Sequence changes in a minibinder for the copper chaperone PCu(A)C

The target was the copper chaperone PCu(A)C from the Bacteroidota/Chlorobiota group, possibly a single domain of it.

Target sequence: MSDPRVSPLSRLLTALLFLAAGCSGAATTPELHIEEAWARPAPFAPAVTTSPLARTAAYLTIRNTGRAADRLIGAEADVARVVELHESRIDGGVMRMRPVEHITIDPGASVTLAPGGYHLMLLDLTGPLQEGDHFTLTLNFAQRGALSTPVIVETR

Starting binder, the initial reference: DEEEAYNALSAMLLNMPSKEAQIFYALLQKNPEFRKELIKILKDKNIKDEKERYEKLKKLFKKFKKKYEKEKKKQ

Computed backbone of the complex, before any changes:
């Protein structure tokens, strides 16, 4: 005698369940490139101590070729105890530097960290940074995560 | 305080042209009077405004940079 068969409606519901699990991973993503990273020399930085001579600034360009924005939210370097995101501004004829919480890089945009603007402040350097020295800087992005770049110490 | 003094010096030093920063480091290395006056401004507890300290630091550097450049021209 004829066998019971699975109804066509049951197979349709199964197919609909797979279609309903659609990929939310079609979301746009940032695609970050770090370019031309350099840092000012600090030739008299002592061993790791709190000193104004144990500080320097690093600069670079961040290019976002992706379709989503990202934010630089922090950084780290083996040559410093702390790295902070800073902005320089002239306030009442005086140059002041202030920490910022993040730097946004919009889709298709580039942000250049340069003297007189945004920079990475390296605090409590582990020792002197001389012309021609190299170190690794790790940038922490809110979406991308950590991204490392070589940095050249040089006078510009 | 100490952090405010360091911020004032850092703001001046890290935002000047790199060639001027080289002069600053040369003065720091070779000129005891510059070092003494720099330390005095950094440790002066009667200066409580970062702007005032920044201006004093710039004035000090300008004074010694002028002397440094005159001595360099005599060579």

All structures and binding effects described here came from computation rather than measurement.

With the binder mutations Q to M at position 29 and Y to K at position 54, binding was expected to decrease sharply relative to the reference. Q29, in helix 2, had rested against target F44, and Y54, in helix 4, against target V94 and M95. Replacing an aromatic ring with a charge may have disrupted that hydrophobic contact, but the candidate could not be placed reliably on the target.

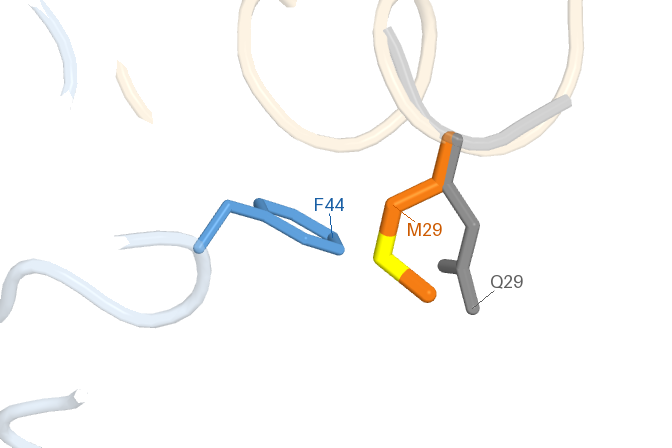
Position 29, Q to M, overlaid on the earlier design's pose near target F44, with the old side chain gray, the new one orange and target residues blue. In every panel, a dashed line is a polar contact in that particular model; only those that persist from model to model count as bonds in the text.

Engineered into the reference, E to Q at position 3, L to M at position 14 and M to V at position 16 loosened predicted binding. In helix 1, Q3 gained a hydrogen bond to target R55, while M14 met target R40, T56 and A57 but lost leucine's contact with target M121. Loop residue 16 kept its backbone bond to target R40. Poorer packing at position 14 was one plausible cause.

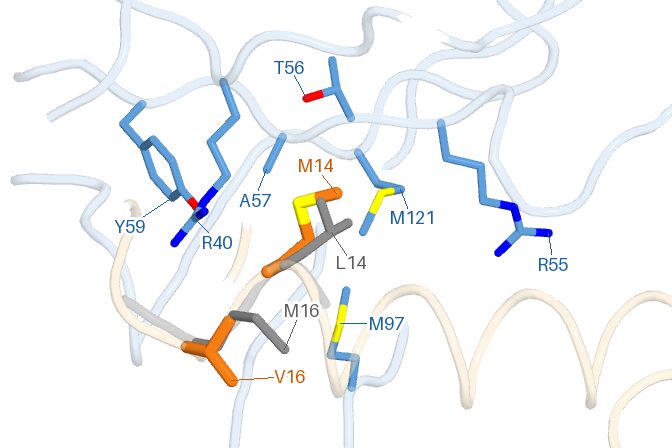
Positions 14, L to M, and 16, M to V, with target R40, T56, A57 and M121.

Once A to L at position 8 and A to S at position 21 were made, the modelled interaction was strengthened. L8, in helix 1, only grazed target V94 and M95. In helix 2, the S21 hydroxyl allowed a hydrogen bond to target R40 that alanine's side chain could not form. Binder L14 also gained a backbone bond to target Y59 and contact with target M97. Both mutations entered the reference.

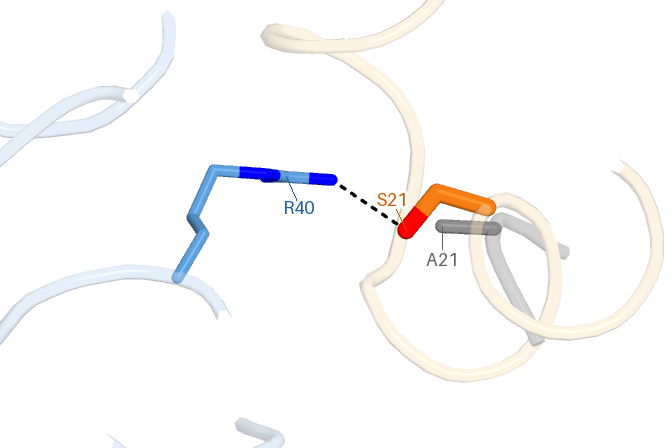
Position 21, A to S, beside target R40.

The second pairing of helix 1 with a distant site, N to F at position 15 and K to N at position 43, pushed predicted binding far downward. N15 had hydrogen bonded to target S88 and the backbone of target G116. Phenylalanine lay against both but could make neither bond. Position 43, in helix 3, had no stable target contact in either form, so the lost bonds were the likelier explanation.

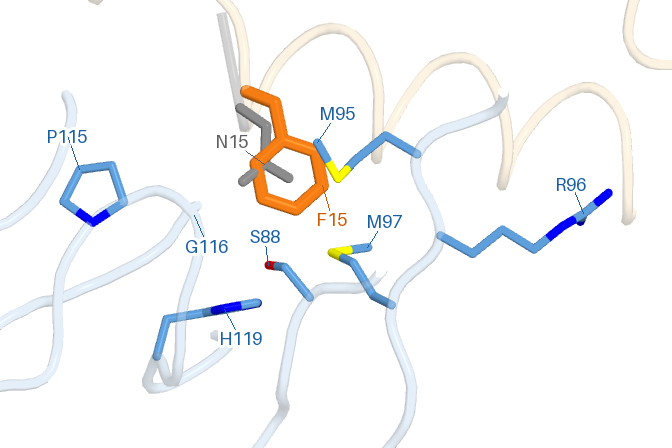
Position 15, N to F, among target S88, M95, M97 and G116.

For the candidate with S to R at position 18 and Q to I at position 22, both in helix 2, binding was expected to decrease. S18 had hydrogen bonded to the backbone of target R156, whereas R18 merely leaned against that residue, bringing like charges together. Residue 22 exchanged contact with target P41 for target T155. The larger side chain at 18 may have prevented a close backbone approach.

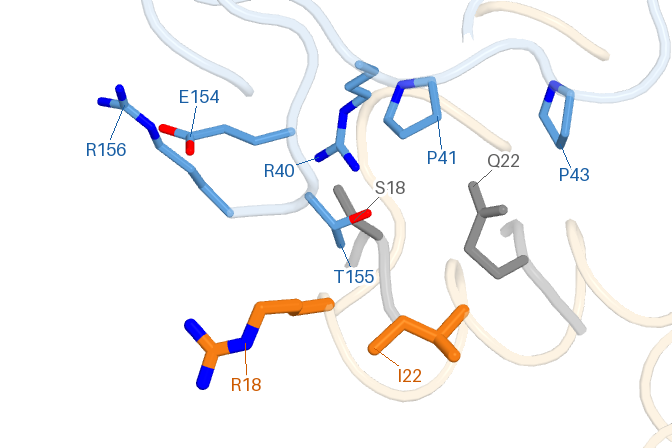
Positions 18, S to R, and 22, Q to I, near target P41, T155 and R156.

Introduced together, L to S at position 14 and L to N at position 28 greatly loosened predicted binding. S14 retained backbone bonds to target R40 and Y59 but no longer reached target T56, M97 or M121. In helix 2, residue 28 shifted from target F44 to target L53. Both mutations put small polar groups where leucine had covered largely nonpolar surface, which probably explained the loss.

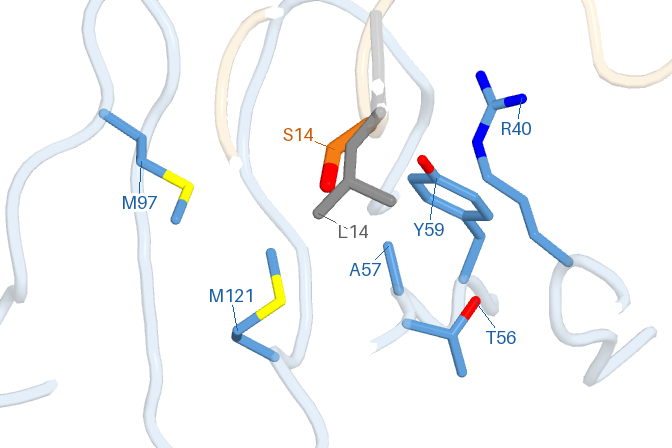
Position 14, L to S, with target R40, T56, Y59, M97 and M121.

Once S to R at position 18 was combined with Q to D at position 22, the computed interaction was severely undermined. R18 again lacked serine's bonds to the target R156 backbone, and D22 lost target P41 without finding another partner. The drop exceeded that of the candidate carrying R18 with I22, suggesting that position 22 suited a hydrophobic residue better than a short acidic one.

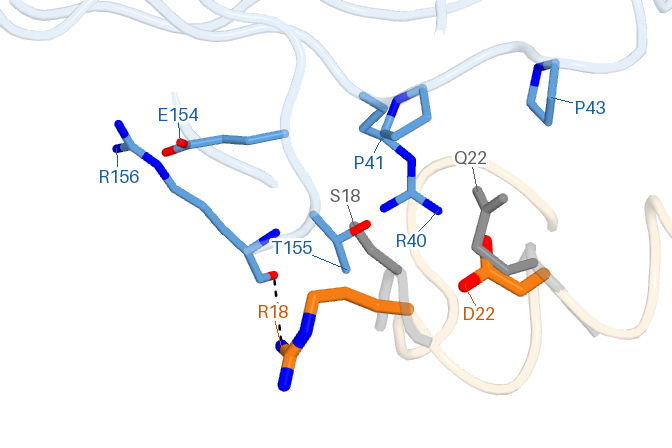
Positions 18, S to R, and 22, Q to D, near target P41, T155 and R156.

Together, S to V at position 10 and E to D at position 50 pushed predicted binding upward. In helix 1, valine settled against target R55, which serine had only brushed. In helix 4, D50 formed a salt bridge with target R96, a residue that E50 had scarcely reached in the reference. Added packing and better charge pairing could each have contributed, and both mutations were carried forward.

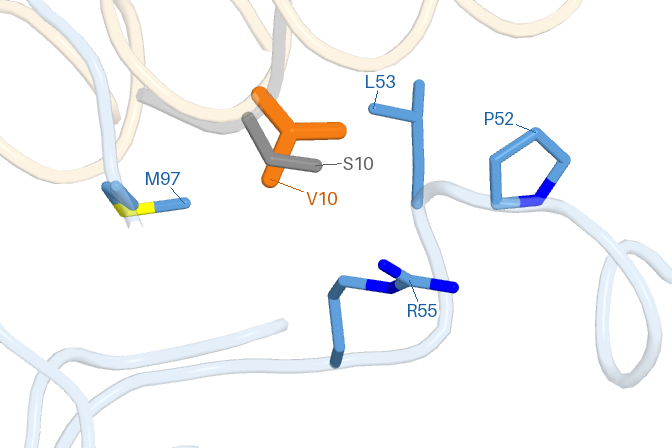
Position 10, S to V, with target P52, R55 and M97.

With L to I at position 14 and P to T at position 17, binding was expected to fall below that of the reference. I14 kept its backbone bonds and target M121, but traded target T56 and M97 for A57 and H119. Loop residue 17 stayed marginal to the interface. Isoleucine's branching may have fitted less well, although removing proline could also have loosened the loop.

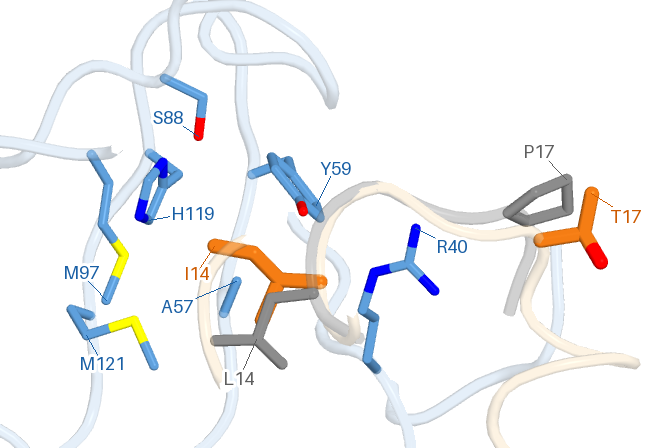
Positions 14, L to I, and 17, P to T, near target R40, A57, H119 and M121.

Engineered into helix 1, L to D at position 8 and N to D at position 15 weakened predicted binding substantially. D8 lost leucine's faint contacts with target V94 and R96. D15 still touched target M95 but no longer bonded to target S88 or G116. Aspartate resembles asparagine in size but lacks its amide hydrogens, so this site probably needed a hydrogen bond donor.

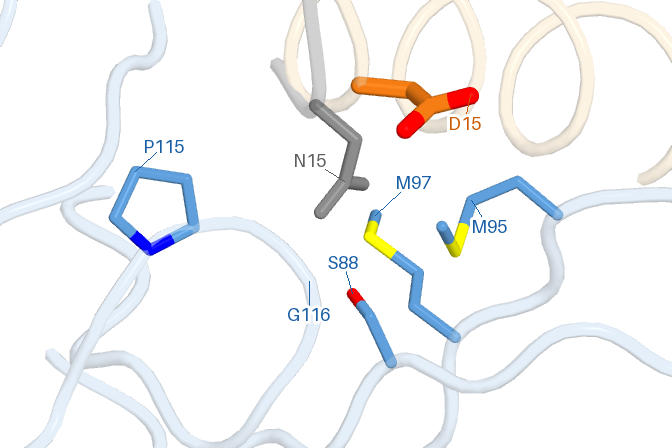
Position 15, N to D, beside target S88, M95 and G116.

Once P to E at position 17, S to D at position 18 and Y to F at position 54 were made, the modelled interaction was much weaker. E17 made no lasting contact, and F54 kept target V94 but lost target M95. D18 gained a salt bridge with target R40, yet binder L13 lost its backbone bond to that arginine, and binder L14 its bond to target Y59. The new charge pair may have displaced neighbouring contacts.

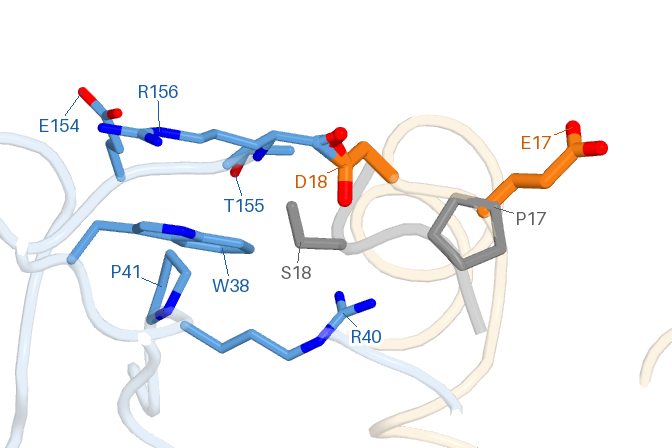
Positions 18, S to D, and 17, P to E, near target R40, T155 and R156.

In combination, S to D at position 18 and D to E at position 50 drove predicted binding steeply downward. D18 again paired with target R40, while binder K19 and Q22 lost target T155 and P41, respectively. E50 gave up the salt bridge with target R96. Aspartate may have crowded position 18, but its effect could not be separated from the reversion at 50.

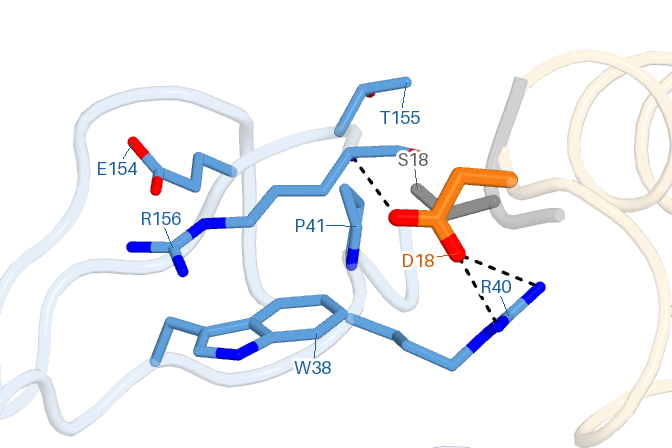
Position 18, S to D, with target R40, T155 and R156.

For the candidate with L to F at position 9 and D to G at position 50, binding was expected to decrease greatly. F9, in helix 1, reached target P52 and L53, where leucine had made no stable contact. G50 could not pair with target R96, and glycine also tends to destabilize helices. Either cost may have outweighed the new aromatic contact.

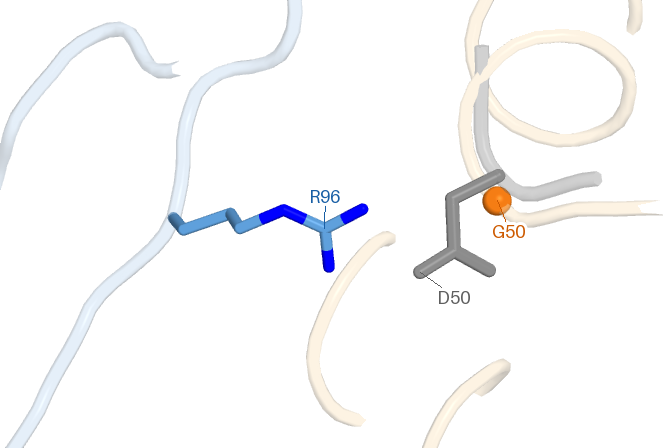
Position 50, D to G, beside target R96.

Built into the reference, Y to F at position 6 and L to W at position 9 loosened predicted binding. Residue 6, in helix 1, lost its contact with target P52, which W9 took over. The exchange apparently brought no benefit, and neither candidate with an aromatic residue at position 9 had improved on the reference.

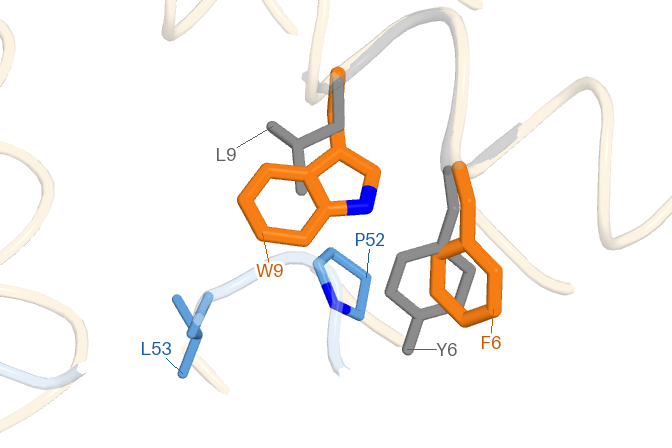
Positions 9, L to W, and 6, Y to F, near target P52 and L53.

Once L to I at position 13, S to G at position 18 and Q to L at position 22 were made, the computed interaction was strengthened. I13, in helix 1, preserved the backbone bond to target R40. G18 bonded backbone to backbone with target R156, plausibly helped by having no side chain. L22 extended glutamine's contact with target P41 to P43 and T155, a largely nonpolar patch suited to leucine. All three entered the reference, their individual contributions unresolved.

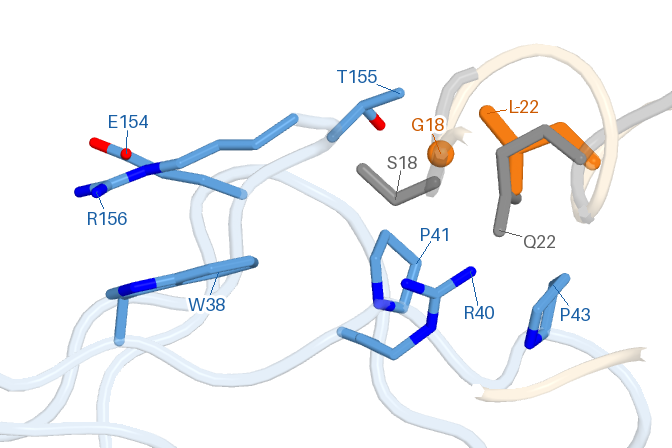
Positions 18, S to G, and 22, Q to L, with target P41, P43, T155 and R156.

Taken together, E to K at position 3, E to L at position 69 and K to A at position 73 left predicted binding essentially level. Neither position 3 nor the two helix 4 positions engaged the target consistently before or after, which probably explained the tolerance. The reference was unchanged.

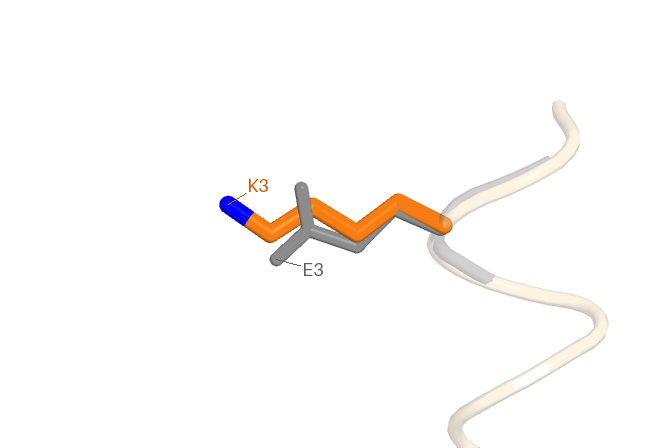
Position 3, E to K, with no target residue close enough to be drawn.

The best design carried L8, V10, I13, G18, S21, L22 and D50. It was predicted to bind far better than the starting binder, through a confidently modelled interface.

Final sequence: DEEEAYNLLVAMILNMPGKESLIFYALLQKNPEFRKELIKILKDKNIKDDKERYEKLKKLFKKFKKKYEKEKKKQ

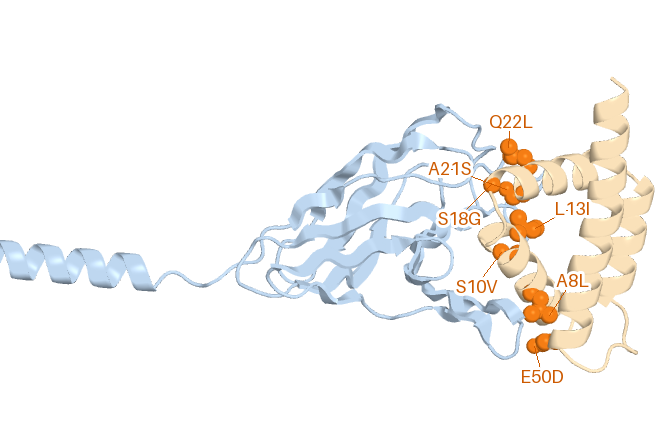
The final complex, with the target pale blue, the binder pale orange and side chains differing from the start as orange spheres.

The predictions favored a binder with leucine at 14, against target T56, M97 and M121, and asparagine at 15, bonding to target S88 and G116. Target R40 was held by the backbone of binder residues 13, 14 and 16 and by serine at 21. Glycine or serine suited position 18, beside target R156, and leucine suited 22, over target P41 and P43. Binder Y25, L28 and Q29 covered target F44, while V10, A11 and Y54 met the target surface spanning V94, M95 and M97. Aspartate at 50 complemented target R96.

Because mutations were always combined, these preferences remained inferences. The predictions argued against larger charged residues at 18, aspartate at 22, aromatics at 9, and replacing L14, N15, D50 or Y54. An added salt bridge or aromatic contact was not enough when established contacts were lost.